Designing a minibinder against a ribonuclease P protein

A phenylalanine on a target helix, part of a hydrophobic patch bordered by lysines and arginines, marks this binding site. The target is the ribonuclease P protein component from the Parcubacteria group, and the binder is a helical miniprotein of 89 residues.

Target sequence: MFWSGEGGRAEKSLQCKLFKNMLANSYRLKKKEFENAFIKGRSFRGDFLFLKFIENKTEGNKIGFIVSKKISNKAVVRNKVKRRLREIIGKRLRGEEVGFKLKKGLDIILTARPGLELKTFLETKNILDDLLSRARILGKEE

Starting binder: SEELRREVRELISQMREALDFYKEFGPDEDEEDPEARRIYRRLRRGYRRLARNPGGASPEEVRRLRALLSAALSVLYDIGMEDDNRRRQ

Structure prediction before any mutation:
Amino acid sequence: MFWSGEGGRAEKSLQCKLFKNMLANSYRLKKKEFENAFIKGRSFRGDFLFLKFIENKTEGNKIGFIVSKKISNKAVVRNKVKRRLREIIGKRLRGEEVGFKLKKGLDIILTARPGLELKTFLETKNILDDLLSRARILGKEE
Amino acid sequence: SEELRREVRELISQMREALDFYKEFGPDEDEEDPEARRIYRRLRRGYRRLARNPGGASPEEVRRLRALLSAALSVLYDIGMEDDNRRRQ
């Protein structure tokens, strides 16, 4: 007889780690894609986020995140904000909530403005969803 | 030519946008990387000269300013991808 509970928990944790790494690599903007989205993309401004995006020629989405040192000079704070945004938008890429799926084929630059680091996870989720919805790139009508 | 004039107008707008973005989202003065500071100073000077006399720009000057803009956008990319670009291999 063998331990099934510990094996399942360890496997689940490893899957979560691998999934985060794959998501980051799979959806990462390259430098030229970033430049194109910056130059030619549409802009939407919120109180705590700034969004630029452009349609690409694929069905896939790519995303770049900017969290300036003006939010904090401490990398741990900036990485926490970036990690939260990455997690939320990853769920929108996969359509994990009905009516909350990103439009396909977008190159996206998402910039955190000062004050976002002070929000809870739920507040950050609502702020991001509102901006994506106002830009008309979130929802089932896409 | 007409193509050159259109390209100049586009370049002016793009340079202004990069300058505005860096002012809002770039590091504070005491946190600014010296190389990024040099690039953005050059971009601002080039933008001002081009915006003041758009009709006087040569194709060679436009090419130089586009290269400078690309370098400036690379600075923004590096800021955003700082932790992502450093692999933890």

All structures and binding changes here come from a computational model's assessment of each variant, and none is measured. At the start, the binder meets the target with its first and third helices. Each mutant makes a replacement in the incumbent, the best design so far, and is compared with it. A replacement is carried forward only where stated.

1. What happens when G80E puts a side chain on a glycine in helix 3? Predicted binding is unchanged. The glycine's backbone hydrogen bond to target K82 gives way to glutamate packing against target I66. Elsewhere, binder M81 reaches target F34 while binder L76 leaves it, so gains and losses may cancel.

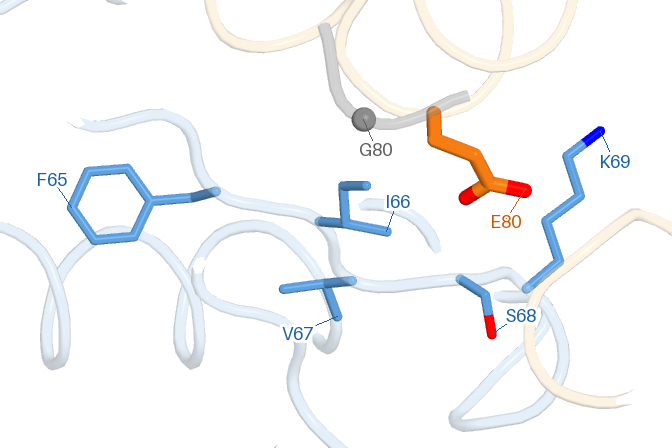
G80E beside target F65, I66, S68 and K69, with the old residue gray, the new one orange and target residues blue. These views use one predicted model apiece and draw its polar contacts as dashes; a bond that most other predictions lack is treated as absent in the text.

2. Does D28E, which lengthens an acidic loop residue, make a difference? It is predicted to be tolerated, with no gain. Either acid only grazes target K70, so the extra reach produces no salt bridge.

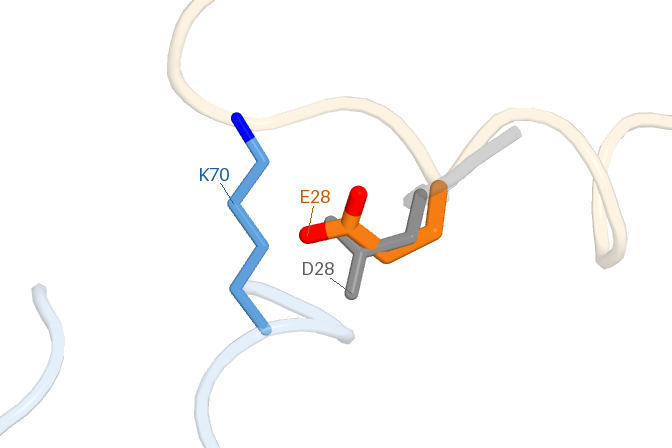
D28E with target K70.

3. What if D28S removes that charge instead? Predicted binding stays about the same. Serine has no lasting contact with the target, but aspartate had little to give up. Neither length nor charge seems important here in this incumbent.

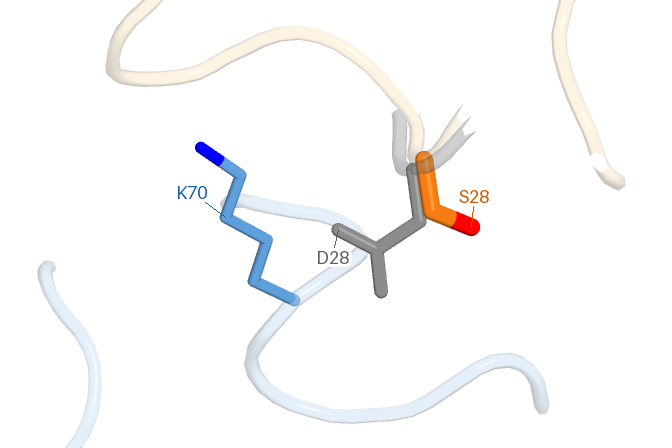
D28S with target K70.

4. How does F21L, an aromatic-to-aliphatic exchange in helix 1, fare? The mutant is predicted to bind far more weakly. Phenylalanine lies against target F38, F50, I66 and T111, whereas leucine reaches only F38 and F50. Binder F25 and L76 also lose hydrophobic contacts. Leucine is probably too small to span this patch.

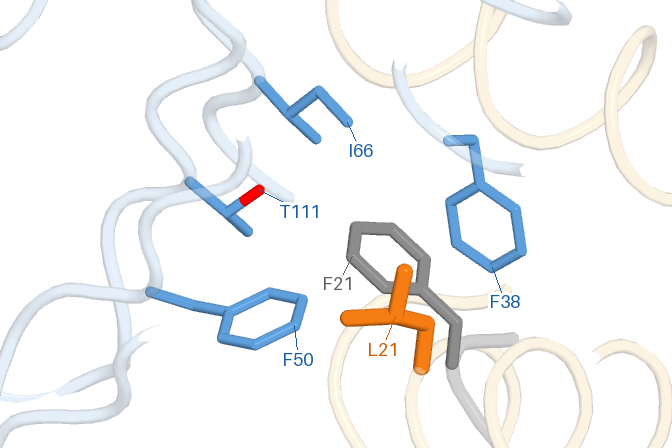
F21L among target F38, F50, I66 and T111.

5. What does the reverse exchange, L76F, do in helix 3? Predicted binding is unchanged. Leucine rests on target F34 and F38, while the larger ring finds no stable partner. New packing elsewhere, including binder L73 on target F34 and binder L69 on target I39, may compensate.

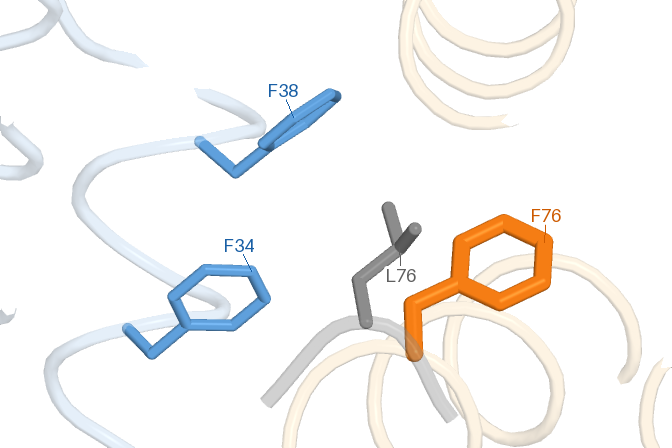
L76F beside target F34 and F38.

6. How does a flexible chain behave in F21M? Predicted binding is reduced, though less severely than with leucine. Methionine also keeps target F38 and F50 and loses I66 and T111. Its flexibility may let it fit somewhat better, but it apparently cannot supply the ring's broad, flat surface.

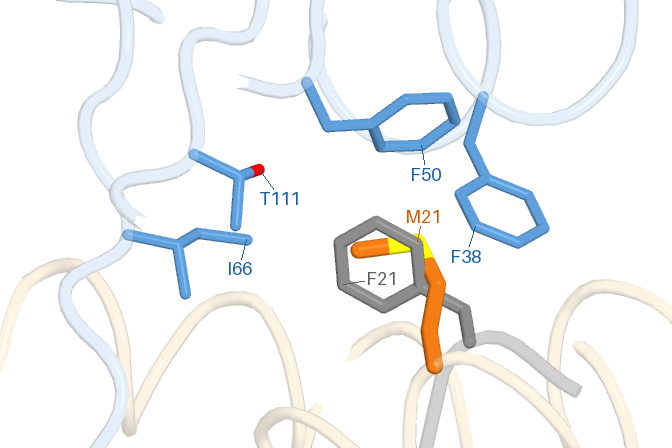
F21M among target F38, F50, I66 and T111.

7. Does swapping one basic residue for another with K23R matter? The replacement is predicted to be tolerated. This helix 1 position hydrogen bonds to target K70 through its backbone, which arginine can do just as lysine does.

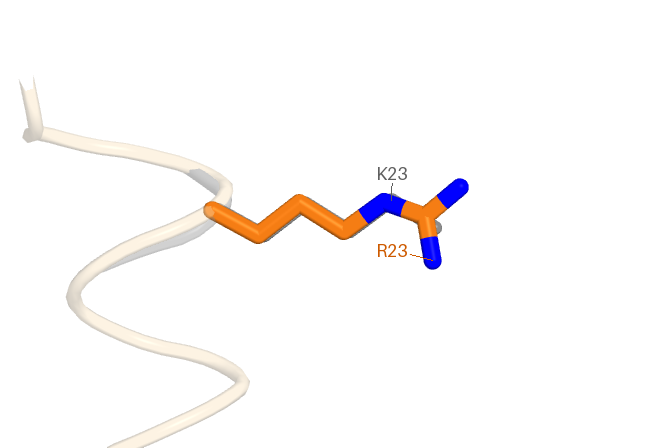
K23R, with no target residue near enough to be drawn.

8. What follows when F21K introduces a positive charge? Predicted binding is much weaker. Lysine still lies against target F38 and F50 but, like leucine and methionine, misses I66 and T111. That shared loss suggests the ring's reach matters, and a charge in hydrophobic surroundings probably adds a cost.

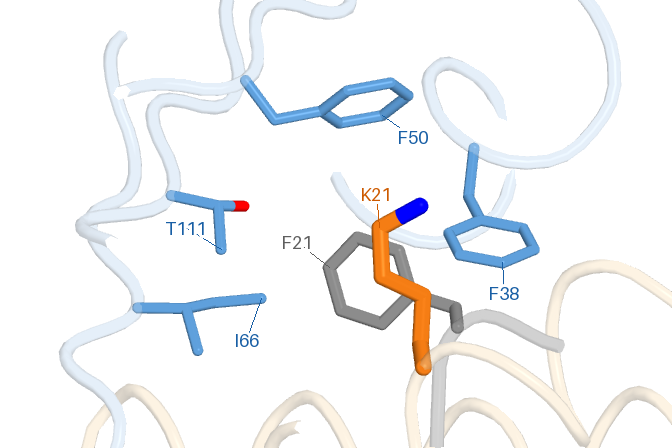
F21K among target F38, F50, I66 and T111.

9. What does the charge reversal E17K do in helix 1? Predicted binding is essentially unchanged. Glutamate's salt bridge to target K52 and its packing on target F38 disappear, and lysine hydrogen bonds to the backbone of target I39. Either the new bond compensates or the old contacts contribute little.

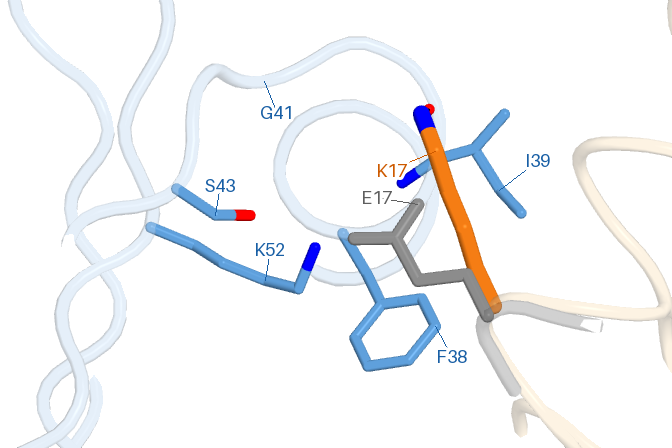
E17K near target F38, I39, S43 and K52.

10. How does L73V, a shorter side chain in helix 3, compare? The mutant is predicted to bind more tightly and becomes the incumbent. Valine keeps leucine's contacts with target E35, F38 and I39 and adds F34. Binder L69 now meets target I39, and binder D78 forms a salt bridge with target K31, although some other packing is lost. The compact side chain may let the helices settle together more snugly.

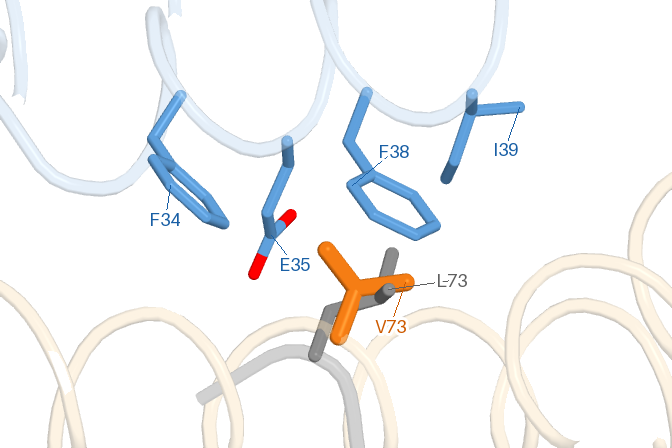
L73V against target F34, E35, F38 and I39.

11. Does adding a hydroxyl with A18S change anything? Predicted binding stays level with the new incumbent. Alanine and serine both just brush target F38 from helix 1, and the hydroxyl finds no hydrogen bond partner on the target.

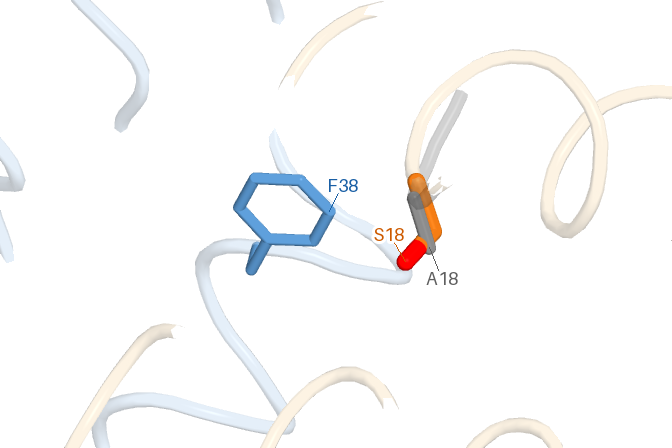
A18S beside target F38.

12. What happens when M81N makes a helix 3 residue shorter and polar? Predicted binding is weaker. In the incumbent, methionine lies against target L29 and G64, while asparagine only skims target R28. Binder E24 also loses its backbone hydrogen bond to target K70. Reaching this surface seems to take a long nonpolar chain.

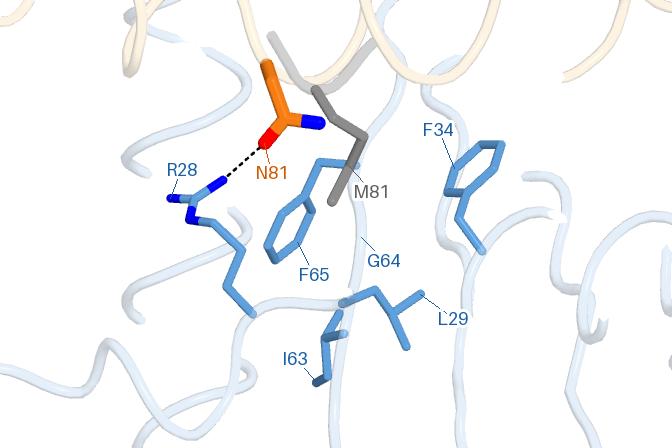
M81N near target R28, L29, F34 and G64.

13. How does Y77V, another valine in helix 3, turn out? It is predicted to be damaging. Tyrosine covers target K30, K31 and F34 and hydrogen bonds to the backbone of target L29. Valine touches only target F34 and E35, and binder V73 loses its contact with F34. The large ring probably both supplies packing and helps seat the helix.

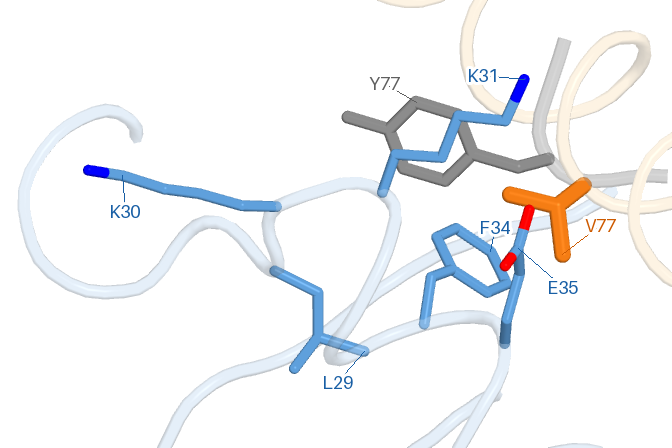
Y77V with target L29, K30, K31, F34 and E35.

14. What comes of F25N, a polar residue in place of a ring at the end of helix 1? Predicted binding is improved, and F25N joins L73V in the incumbent. Phenylalanine leans on target S68, T111 and R113. Asparagine stays against S68, hydrogen bonds to it, and makes a backbone-to-backbone hydrogen bond with target K69. Binder G26 and P27 take over backbone bonding to target K70 from binder K23 and E24. This polar fit to the target loop appears to outweigh the lost packing and the loss of binder Y77's hydrogen bond.

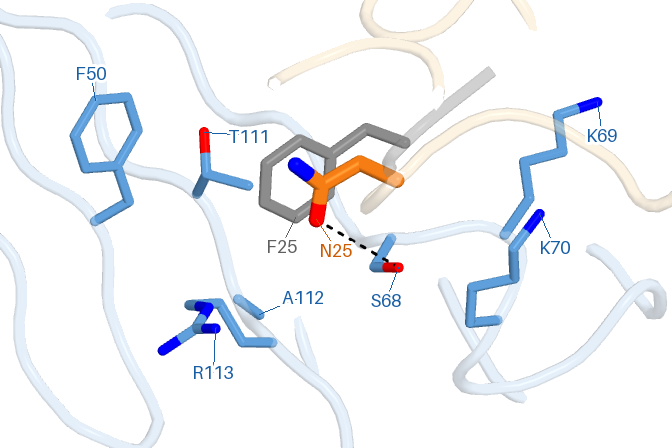
F25N near target S68, K69, K70, T111 and R113.

15. Does the length of the neighboring acid matter in E24D? The mutant is predicted to bind more weakly. The salt bridge moves from target R45 to target K70, and binder N25 and G26 lose their hydrogen bonds to the target loop. The charge is the same, but the shorter acid's change of partner may pull this segment out of position.

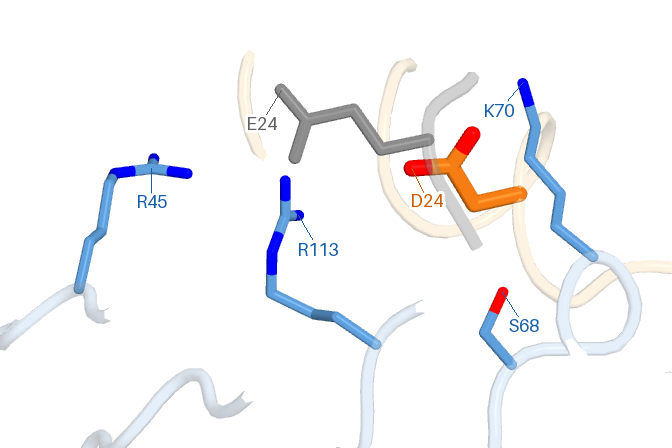
E24D with target R45, S68, K70 and R113.

16. What about the same shortening in the binder's loop, E31D? Predicted binding is unchanged. Glutamate makes only glancing contact with target N73, and aspartate has no consistent partner, so little seems to be at stake.

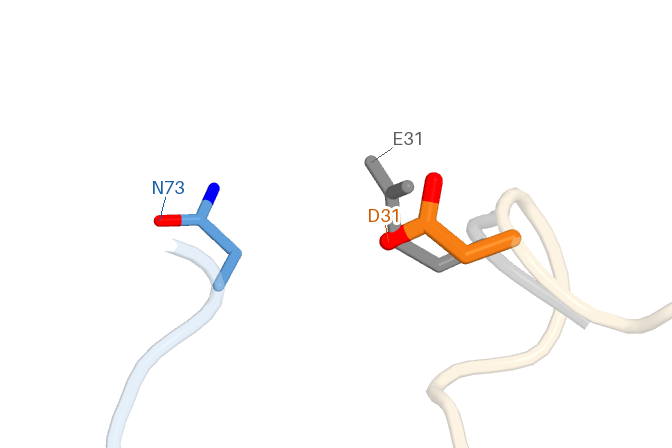
E31D beside target N73.

17. What is the effect of removing a helix 3 hydroxyl with S74A? Predicted binding is reduced. Serine hydrogen bonds to target K31, which alanine's methyl group cannot do. Across the interface, binder N25 and G26 also lose their bonds to the target loop, suggesting that this small polar contact helps orient the whole binder.

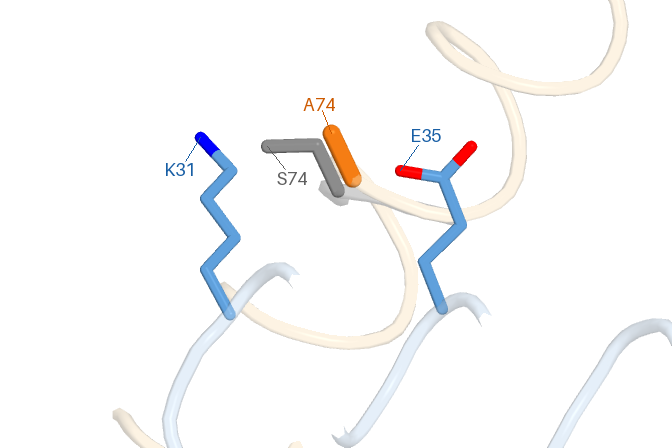
S74A beside target K31 and E35.

18. How does D83S, which neutralizes an acid late in helix 3, fare? It is predicted to be damaging. Aspartate forms a salt bridge with target R78 and rests against target N79, while serine holds neither. Binder N25 again loses its hydrogen bonds, and a new salt bridge from binder E31 to target K69 apparently does not make up the difference.

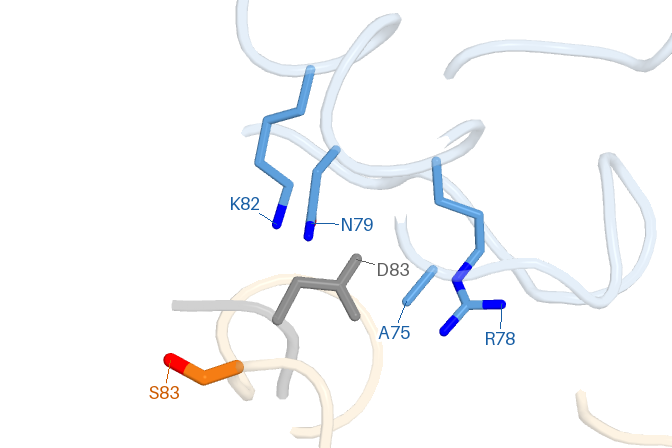
D83S near target A75, R78, N79 and K82.

19. What does R86F, an aromatic ring near the binder's C terminus, do? Predicted binding is about the same. Arginine scarcely reaches target A75, and phenylalanine makes no persistent contact, so the position probably lies too far out to matter.

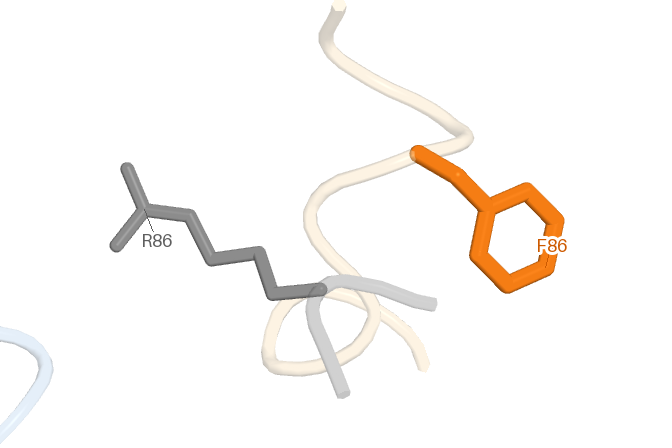
R86F with the old binder laid onto the new pose and no target residue near enough to be drawn.

The best design overall carries L73V+F25N and is predicted to bind more tightly than the starting binder.

Final binder: SEELRREVRELISQMREALDFYKENGPDEDEEDPEARRIYRRLRRGYRRLARNPGGASPEEVRRLRALLSAAVSVLYDIGMEDDNRRRQ

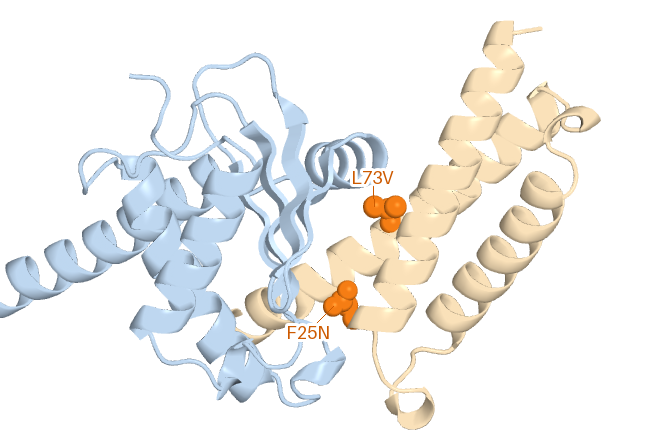
The final complex, with the target pale blue, the binder pale orange and the side chains changed by L73V+F25N as orange spheres.

What does this target want from a binder? The predictions favor a hydrophobic center fitted around target F34 and F38. Binder position 21 does best with phenylalanine, which spans target F38, F50, I66 and T111. On helix 3, they favor a compact valine at 73, a broad tyrosine at 77 and a long nonpolar methionine at 81. Matching side chain size to each spot appears more useful than adding bulk.

Around that center, the predictions favor well-placed polar groups: binder N25 against the target loop at S68 and K69, binder S74 toward target K31, and the binder acids E24 and D83 toward target R45 and R78, respectively. They argue against leucine, methionine or lysine at binder position 21, smaller residues at 77 or 81, a shorter acid at 24, and removal of the hydroxyl at 74 or the charge at 83. Binder positions 17, 18, 23, 28, 31, 76, 80 and 86 accept the replacements tried without a predicted gain, so a contact seen in a model is not always one the design depends on.